The starting design is a 94-residue helical minibinder set against a LexA repressor DNA-binding domain-containing protein from unclassified Candidatus Saccharibacteria.

Target sequence: MADRSSKKQRELLLFIDGFIKGNGYGPSYREVMRALGYKSVSTVAIHVNGLIEKGYLRKKDHSARSIEVVTLQDEVAPNTEPKASSAVTQLEEEIQRRLSASGRNEKEISILIEAATILGSKKVEDFRRDLAS

Starting design: PPPSSSLSSSSARIFVRAFATEMARDLSRREGNPAAARRILRRYARFIRSPDFNEAFGGAASPLMKALVRAFAIALGIDEEEVEEEEEEEEEED

Computed backbone of the complex, before any changes:
Amino acid sequence: MADRSSKKQRELLLFIDGFIKGNGYGPSYREVMRALGYKSVSTVAIHVNGLIEKGYLRKKDHSARSIEVVTLQDEVAPNTEPKASSAVTQLEEEIQRRLSASGRNEKEISILIEAATILGSKKVEDFRRDLAS
Amino acid sequence: PPPSSSLSSSSARIFVRAFATEMARDLSRREGNPAAARRILRRYARFIRSPDFNEAFGGAASPLMKALVRAFAIALGIDEEEVEEEEEEEEEED
């Protein structure tokens, strides 16, 4: 079960993972400190060491950019490209549910449609037509 | 190459989709627990609003990620103001 420390740890993992995916190498502690609003590099180091101790992160060496996320690909669960499409599917289902319900909130539906557009939904034009009717 | 102060449009979409997938997955694990879902969204909202994140990943990615957090809050019936006003841990955990 997640506890309070896991909130900061989740933010840290998410940032490091996203940084590596976008750049091909790990962030420095200073970059982490600035991105996540920690007050000092020492605080970042404490949290990173905690994640290393738990097996979520590792360092190849003591260099600043050697942090790696331990990839626990349980199997193939998150692979199959549908990652973004899973989020898209959730939004599409919610939009469709709201369009079919009585008492629409057009403002909220429009916001959901905008998010679906960002994620590349192919149903956006259909949703917009249904909203206008 | 070092992190740029902004991502290209194509790179921003890839990052945003990965971000959205992780958020959707976290929220799905908390299905039936609105309090946990609210806390998850507050974390993501806090993360993408940080000044250092915006300097590192701002530009095209930041507004898209904000729109996604807002949309998921709405989808789950969570007040957008509560997501933005989340009380943060000071800077230290126990």

Every verdict on binding here rests on calculations from predicted structures, and neither is measured.

The binder's fourth helix lays Leu64, Leu68, Arg70, Ala71, Phe72 and Ile74 across a largely hydrophobic target patch that includes Leu91, Ile111, Leu112, Ile118 and Leu119. From its first helix, Asp26 forms a salt bridge with target Arg10, and from its second, Phe47 meets target Leu14.

Each mutant is made from and compared with the current lead, the best design so far. Residues belong to the binder unless assigned to the target.

## Positions 50, 64 and 91

Leu64 touches target Ile118, while loop residues Ser50 and Glu91 have no regular partner. What follows from Ser50 to Glu, Leu64 to Val and Glu91 to Asp?

The mutant underperforms in silico and is dropped. It cannot be placed reliably on the target, and no single mutation can be blamed.

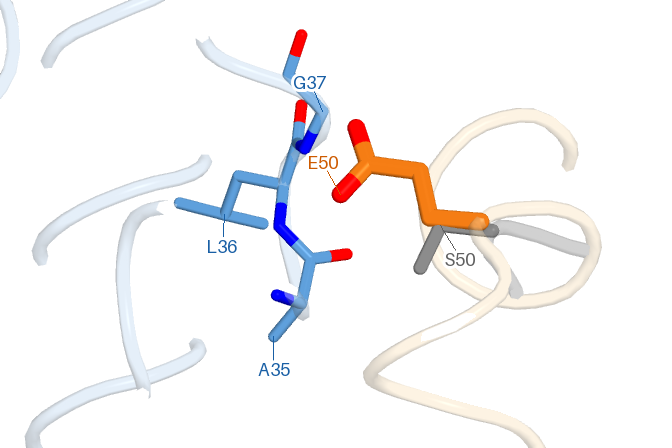
Ser50 to Glu near target Ala35 and Leu36, with the old side chain gray, the new one orange and target residues blue. Each close-up shows one of several predicted models, with close polar atoms joined by dashes; a bond that most other predictions lack is treated as absent in the text.

## Position 19

Phe19, in the first helix, makes no consistent target contact. Does Phe19 to Asn matter?

It is predicted to be harmful, so Phe stays. The binder's placement becomes uncertain, perhaps because a small polar amide cannot support the helix's packing as a hydrophobic side chain does.

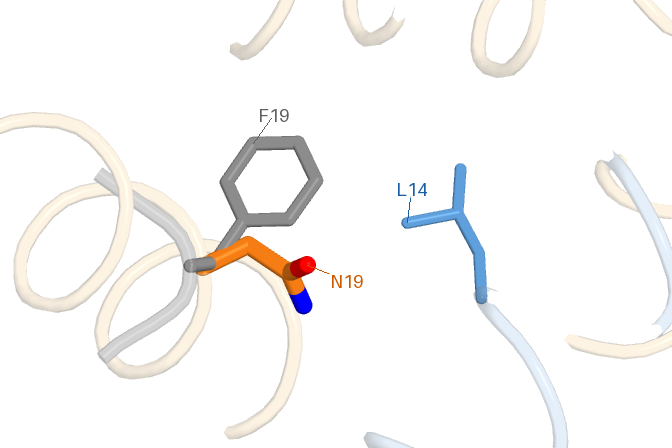
Phe19 to Asn, with target Leu14.

## Positions 17 and 92

Arg17 rests on target Leu119, and Glu92 in the tail has no lasting contact. How do Arg17 to Ile and Glu92 to Ala fare?

The calculation strongly disfavors the pair, which is discarded. No dependable complex emerges to show which mutation is responsible.

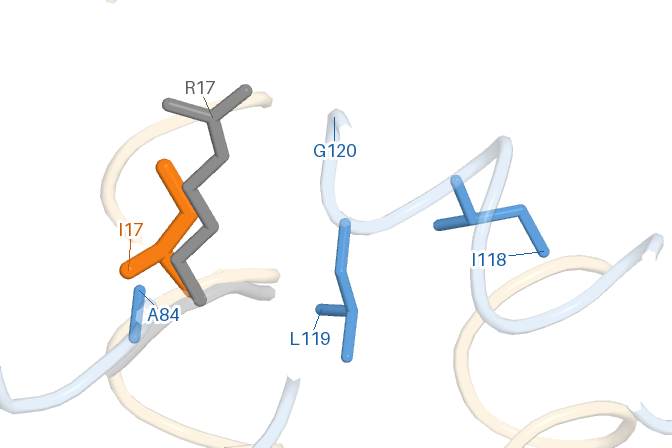
Arg17 to Ile, with target Ile118 and Leu119.

## Position 70

Arg70 lies against target Ile111. What does Arg70 to Glu do?

The modelled interface deteriorates sharply, and Arg stays. The docking is unresolved, but the reversed charge plausibly repels nearby target Glu108 and Glu114.

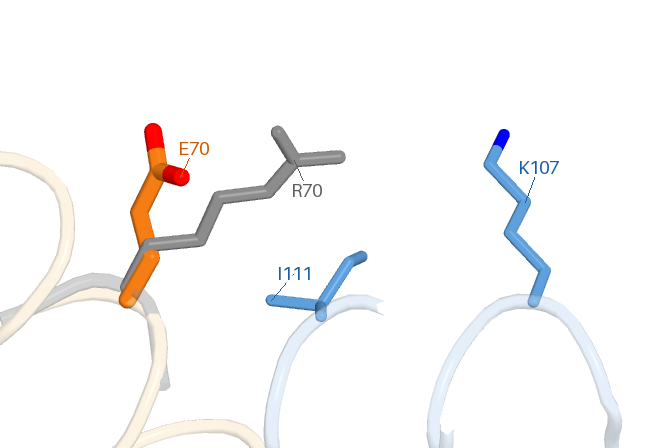
Arg70 to Glu, with target Lys107 and Ile111.

## Position 64

What happens with Leu64 to Gln, where the leucine meets target Ile118?

This mutant outperforms in silico and becomes the current lead. The binder shifts, with Gln64 still against target Ile118. The site may be partly exposed, suiting a side chain that offers carbons for packing and an amide to water.

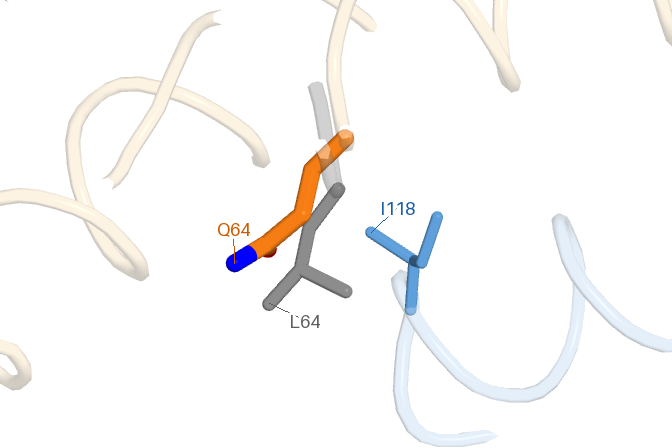
Leu64 to Gln, with target Ile118.

## Positions 10, 18 and 57

Ala18 now touches target Leu14, Phe57 in the third helix touches target Phe15, and Ser10 has no regular partner. What of Ser10 to Arg, Ala18 to Arg and Phe57 to Tyr?

The trio is predicted to be harmless but is not adopted. Tyr57 hydrogen-bonds to the backbone of target Gly18, neither new arginine finds a lasting partner, and Arg17 leaves target Leu119. Gains and losses may cancel.

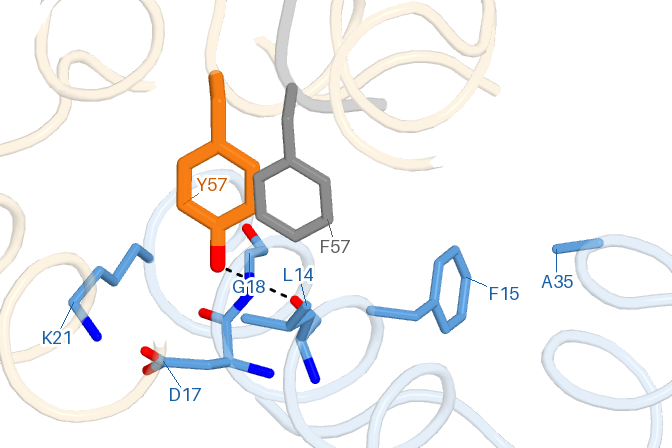
Phe57 to Tyr, with target Phe15 and Gly18.

## Positions 15, 26 and 71

Binder Phe15 meets target Phe15, Asp26 grazes target Lys7, and Ala71 sits against target Leu112. How do Phe15 to Trp, Asp26 to Trp and Ala71 to Phe perform?

They are computed to be highly unfavorable and are dropped. No clear binding arrangement remains. Crowding is a likely cause, though any of the three larger side chains could be responsible.

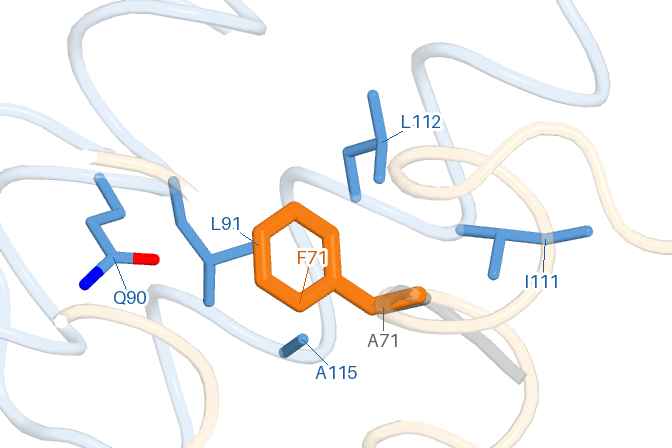
Ala71 to Phe, with target Leu91, Leu112 and Ala115.

## Position 18

What does Ala18 to Arg do alone, replacing a contact with target Leu14?

The modelled interface holds level, and the current lead stands. Arg18 forms a salt bridge with target Asp17 but also approaches target Lys21, whose positive charge may offset the gain.

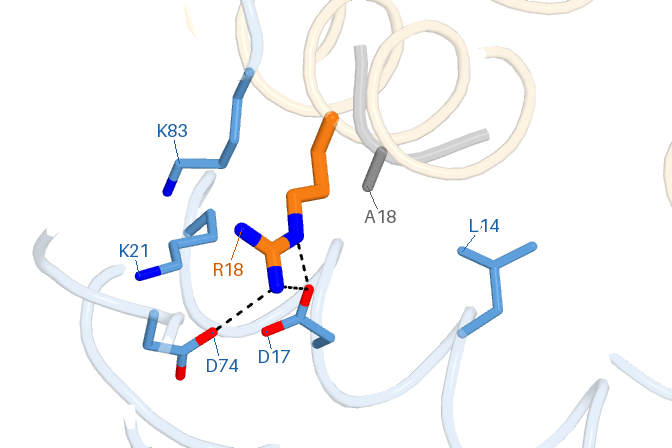
Ala18 to Arg, with target Leu14, Asp17 and Lys21.

## Positions 22 and 68

Glu22 makes a salt bridge with target Arg10, and Leu68 covers target Ala115, Ile118 and Leu119. What comes of Glu22 to Trp and Leu68 to Ile?

The pair is predicted to be helpful, and both carry forward. In a shifted pose, Trp22 lies on target Leu14 and Asp17, Ile68 keeps target Leu119, and Phe72 gains target Gln90. The broad indole ring may repay the lost salt bridge, although neither mutation is tested alone.

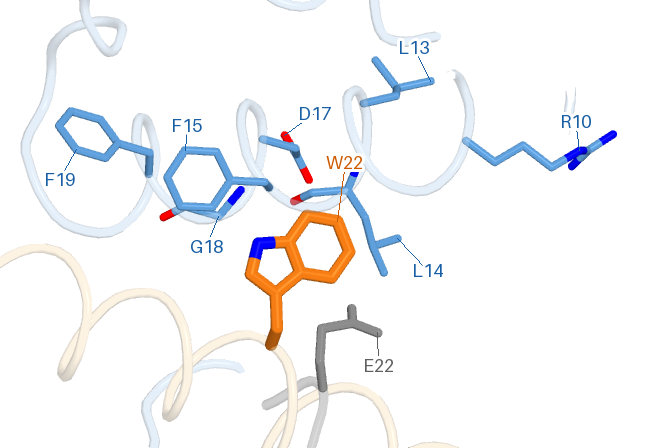
Glu22 to Trp, with target Arg10, Leu14 and Asp17.

## Positions 21, 71 and 72

Thr21 brushes target Ala87, Ala71 meets target Leu112, and Phe72 spans target Ala87, Gln90 and Leu91. What about Thr21 to Met, Ala71 to Trp and Phe72 to Ile?

The mutant badly underperforms in silico and is set aside, with no trustworthy placement. This second setback involving an aromatic at 71 suggests little room there, though losing the Phe72 ring could also matter.

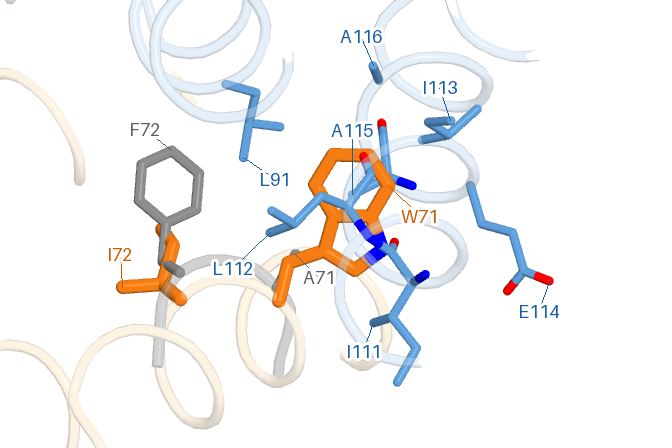
Ala71 to Trp and Phe72 to Ile, with target Leu91, Leu112 and Ala115.

## Positions 18 and 74

Ala18 now skims target Gly18. Ile74 contacts target Glu108, Ile111 and Leu112, and its backbone hydrogen-bonds to target Arg98. How do Ala18 to Arg and Ile74 to Val fare?

The modelled interface improves, making this the current lead. Val74 keeps those contacts, Arg18 pairs with target Asp17, and a shift brings Asp52 to target Arg34 and Ala35. Since Arg18 alone is neutral in an earlier design, the gain may reflect Val74 or the altered setting beside Trp22.

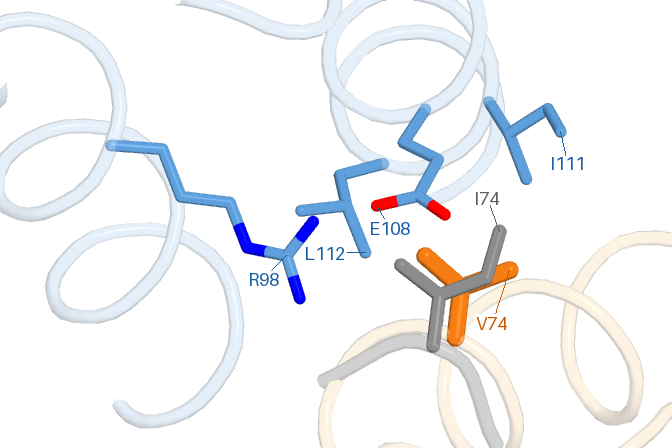
Ile74 to Val, with target Arg98, Glu108, Ile111 and Leu112.

## Positions 10, 19 and 21

Ser10 remains unpartnered, Phe19 just reaches target Leu14, and Thr21 grazes target Lys83 and Ala84. What follows from Ser10 to Arg, Phe19 to Met and Thr21 to Asn?

The calculation favors the set, and all three are kept. Met19 settles on target Leu14, while Asn21 meets target Ser86 and hydrogen-bonds to the backbone of target Ala87. Binder Arg10 finds no regular partner, and Asp52 loses its recent gains. Flexible packing and the new hydrogen bond may both contribute.

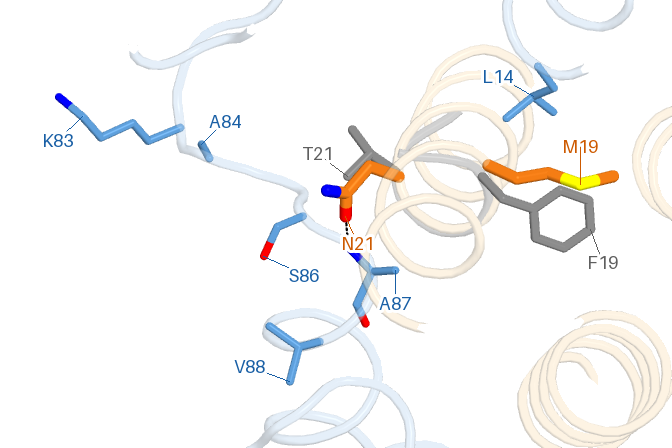
Thr21 to Asn and Phe19 to Met, with target Leu14, Ser86 and Ala87.

## Positions 47 and 57

Phe47 lies on target Glu11 and Leu14, and Phe57 on target Leu14, Phe15 and Gly18. What do Phe47 to Arg and Phe57 to Tyr change?

The result is computed to be about even, so neither is kept. Arg47 forms a salt bridge with target Glu11, while Tyr57 retains only target Phe15. Charge pairing seems to balance lost packing.

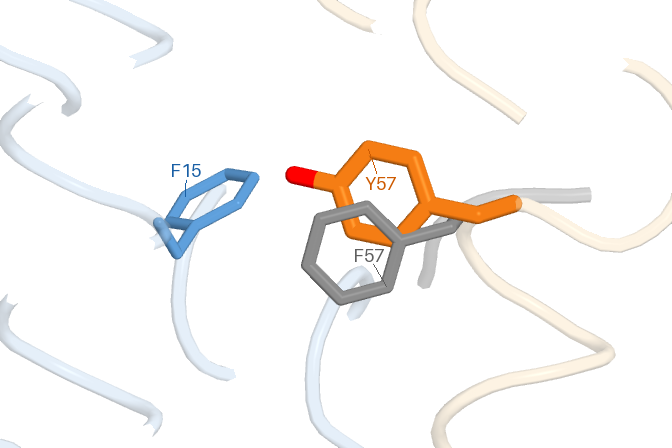
Phe57 to Tyr, with target Phe15.

## Positions 4 and 11

Ser4, in a loop, lacks a consistent contact, while Ser11 touches target Lys21. Do Ser4 to Asp and Ser11 to Ala make a difference?

They are predicted to be harmless, and the current lead stays. Asp4 remains unpartnered and Ala11 only brushes target Gly18 and Gly22, suggesting that this edge contributes little.

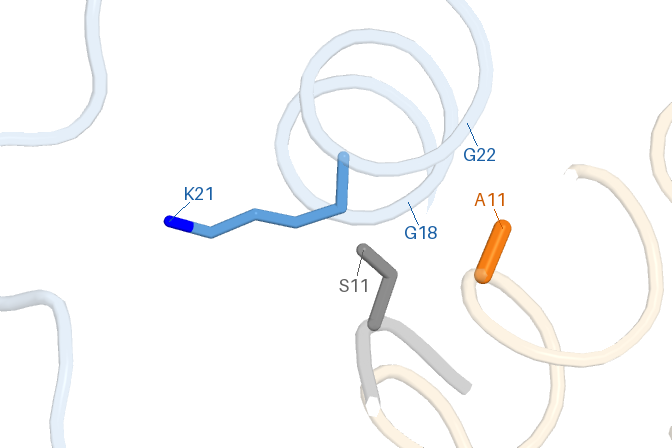
Ser11 to Ala, with target Gly18, Lys21 and Gly22.

## Positions 47, 57 and 75

Phe47 and Phe57 share target Leu14, and Ala75 lightly contacts target Glu94, Arg98 and Leu112. What if Ala75 to Ile joins Phe47 to Arg and Phe57 to Tyr?

The calculation shows no real preference, and none is adopted. Ile75 rests on target Glu94 and Leu112, but Arg47 and Tyr57 hardly reach the target. Closer packing on one side may cost contact on the other.

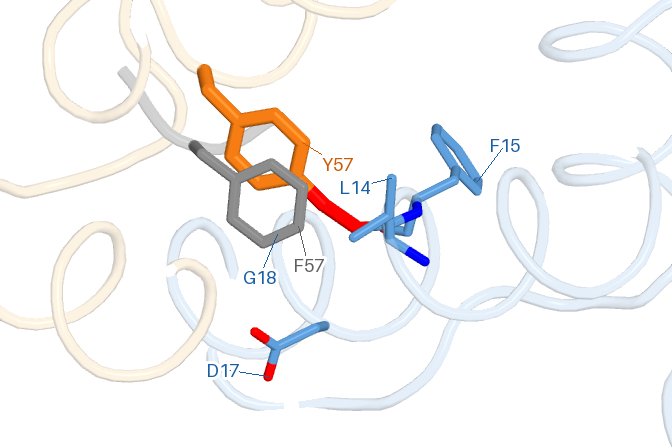
Phe57 to Tyr, with target Leu14, Phe15 and Gly18.

## Position 47

How does Phe47 to Arg fare alone, taking the ring off target Glu11 and Leu14?

It roughly matches the current lead in silico, so Phe stays. Arg47 pairs with target Glu11, but Asp26 loses its salt bridge to target Arg10, and Trp22 and Phe57 lose some packing. The trade appears even.

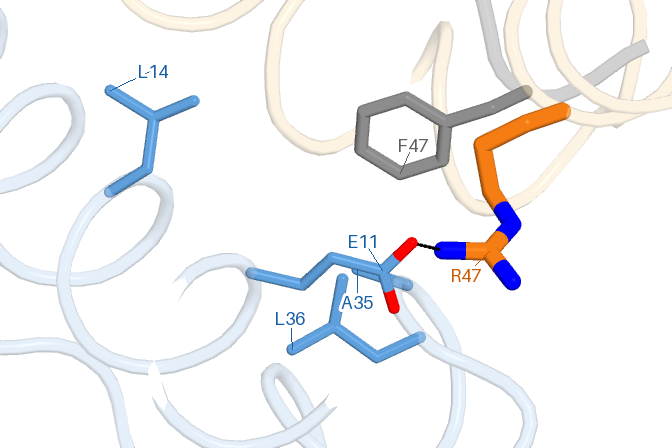
Phe47 to Arg, with target Glu11 and Leu14.

## Position 17

Arg17 still leans on target Leu119. What does Arg17 to Gln do?

It is predicted to be harmless but is not carried forward. Gln17 only skims that leucine, so neither the charge nor close contact seems essential here.

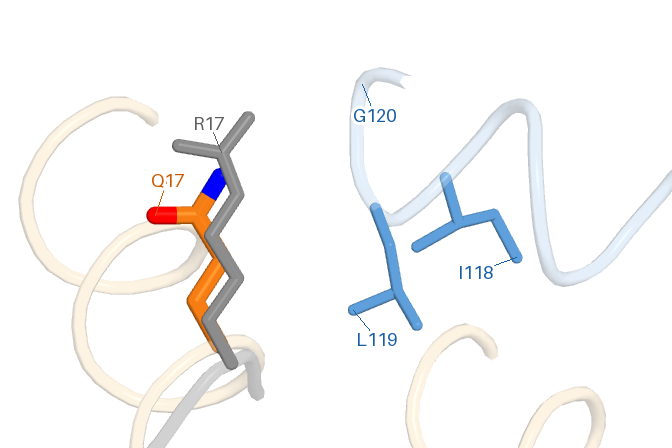
Arg17 to Gln, with target Ile118 and Leu119.

## What the target wants

The best design carries Ser10 to Arg, Ala18 to Arg, Phe19 to Met, Thr21 to Asn, Glu22 to Trp, Leu64 to Gln, Leu68 to Ile and Ile74 to Val. It far outperforms the start in silico, with a confidently predicted interface.

Final design: PPPSSSLSSRSARIFVRRMANWMARDLSRREGNPAAARRILRRYARFIRSPDFNEAFGGAASPQMKAIVRAFAVALGIDEEEVEEEEEEEEEED

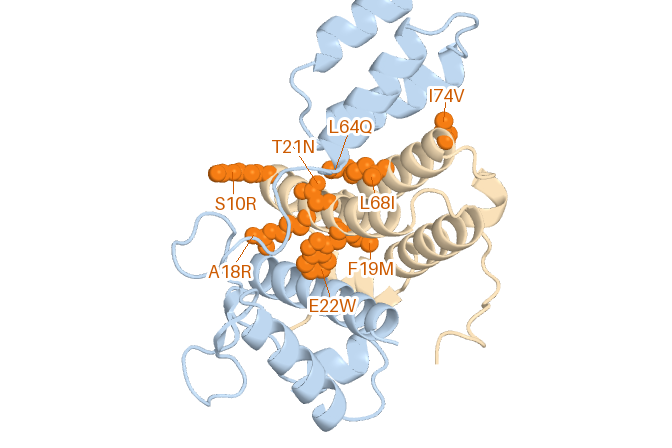
The final complex, with the target pale blue, the binder pale orange and side chains that differ from the start as orange spheres.

The predictions favor a fourth helix that covers the target's hydrophobic patch with aliphatic residues at 68 and 74, a small Ala71 and an aromatic Phe72, flanked by polar Gln64 and positive Arg70.

Around target Leu13 and Leu14, they favor hydrophobic packing from Met19, Trp22, Phe47 and Phe57. Polar contacts border this region: Arg18 with target Asp17, Asp26 with target Arg10, and Asn21 with the backbone of target Ala87. Several of these residues arrive alongside other mutations, so their individual worth is uncertain.

The calculations tolerate Gln17, Arg47 and Tyr57 without rewarding them. They argue against an acid at 70, a small polar residue at 19 and, less certainly, a bulky ring at 71.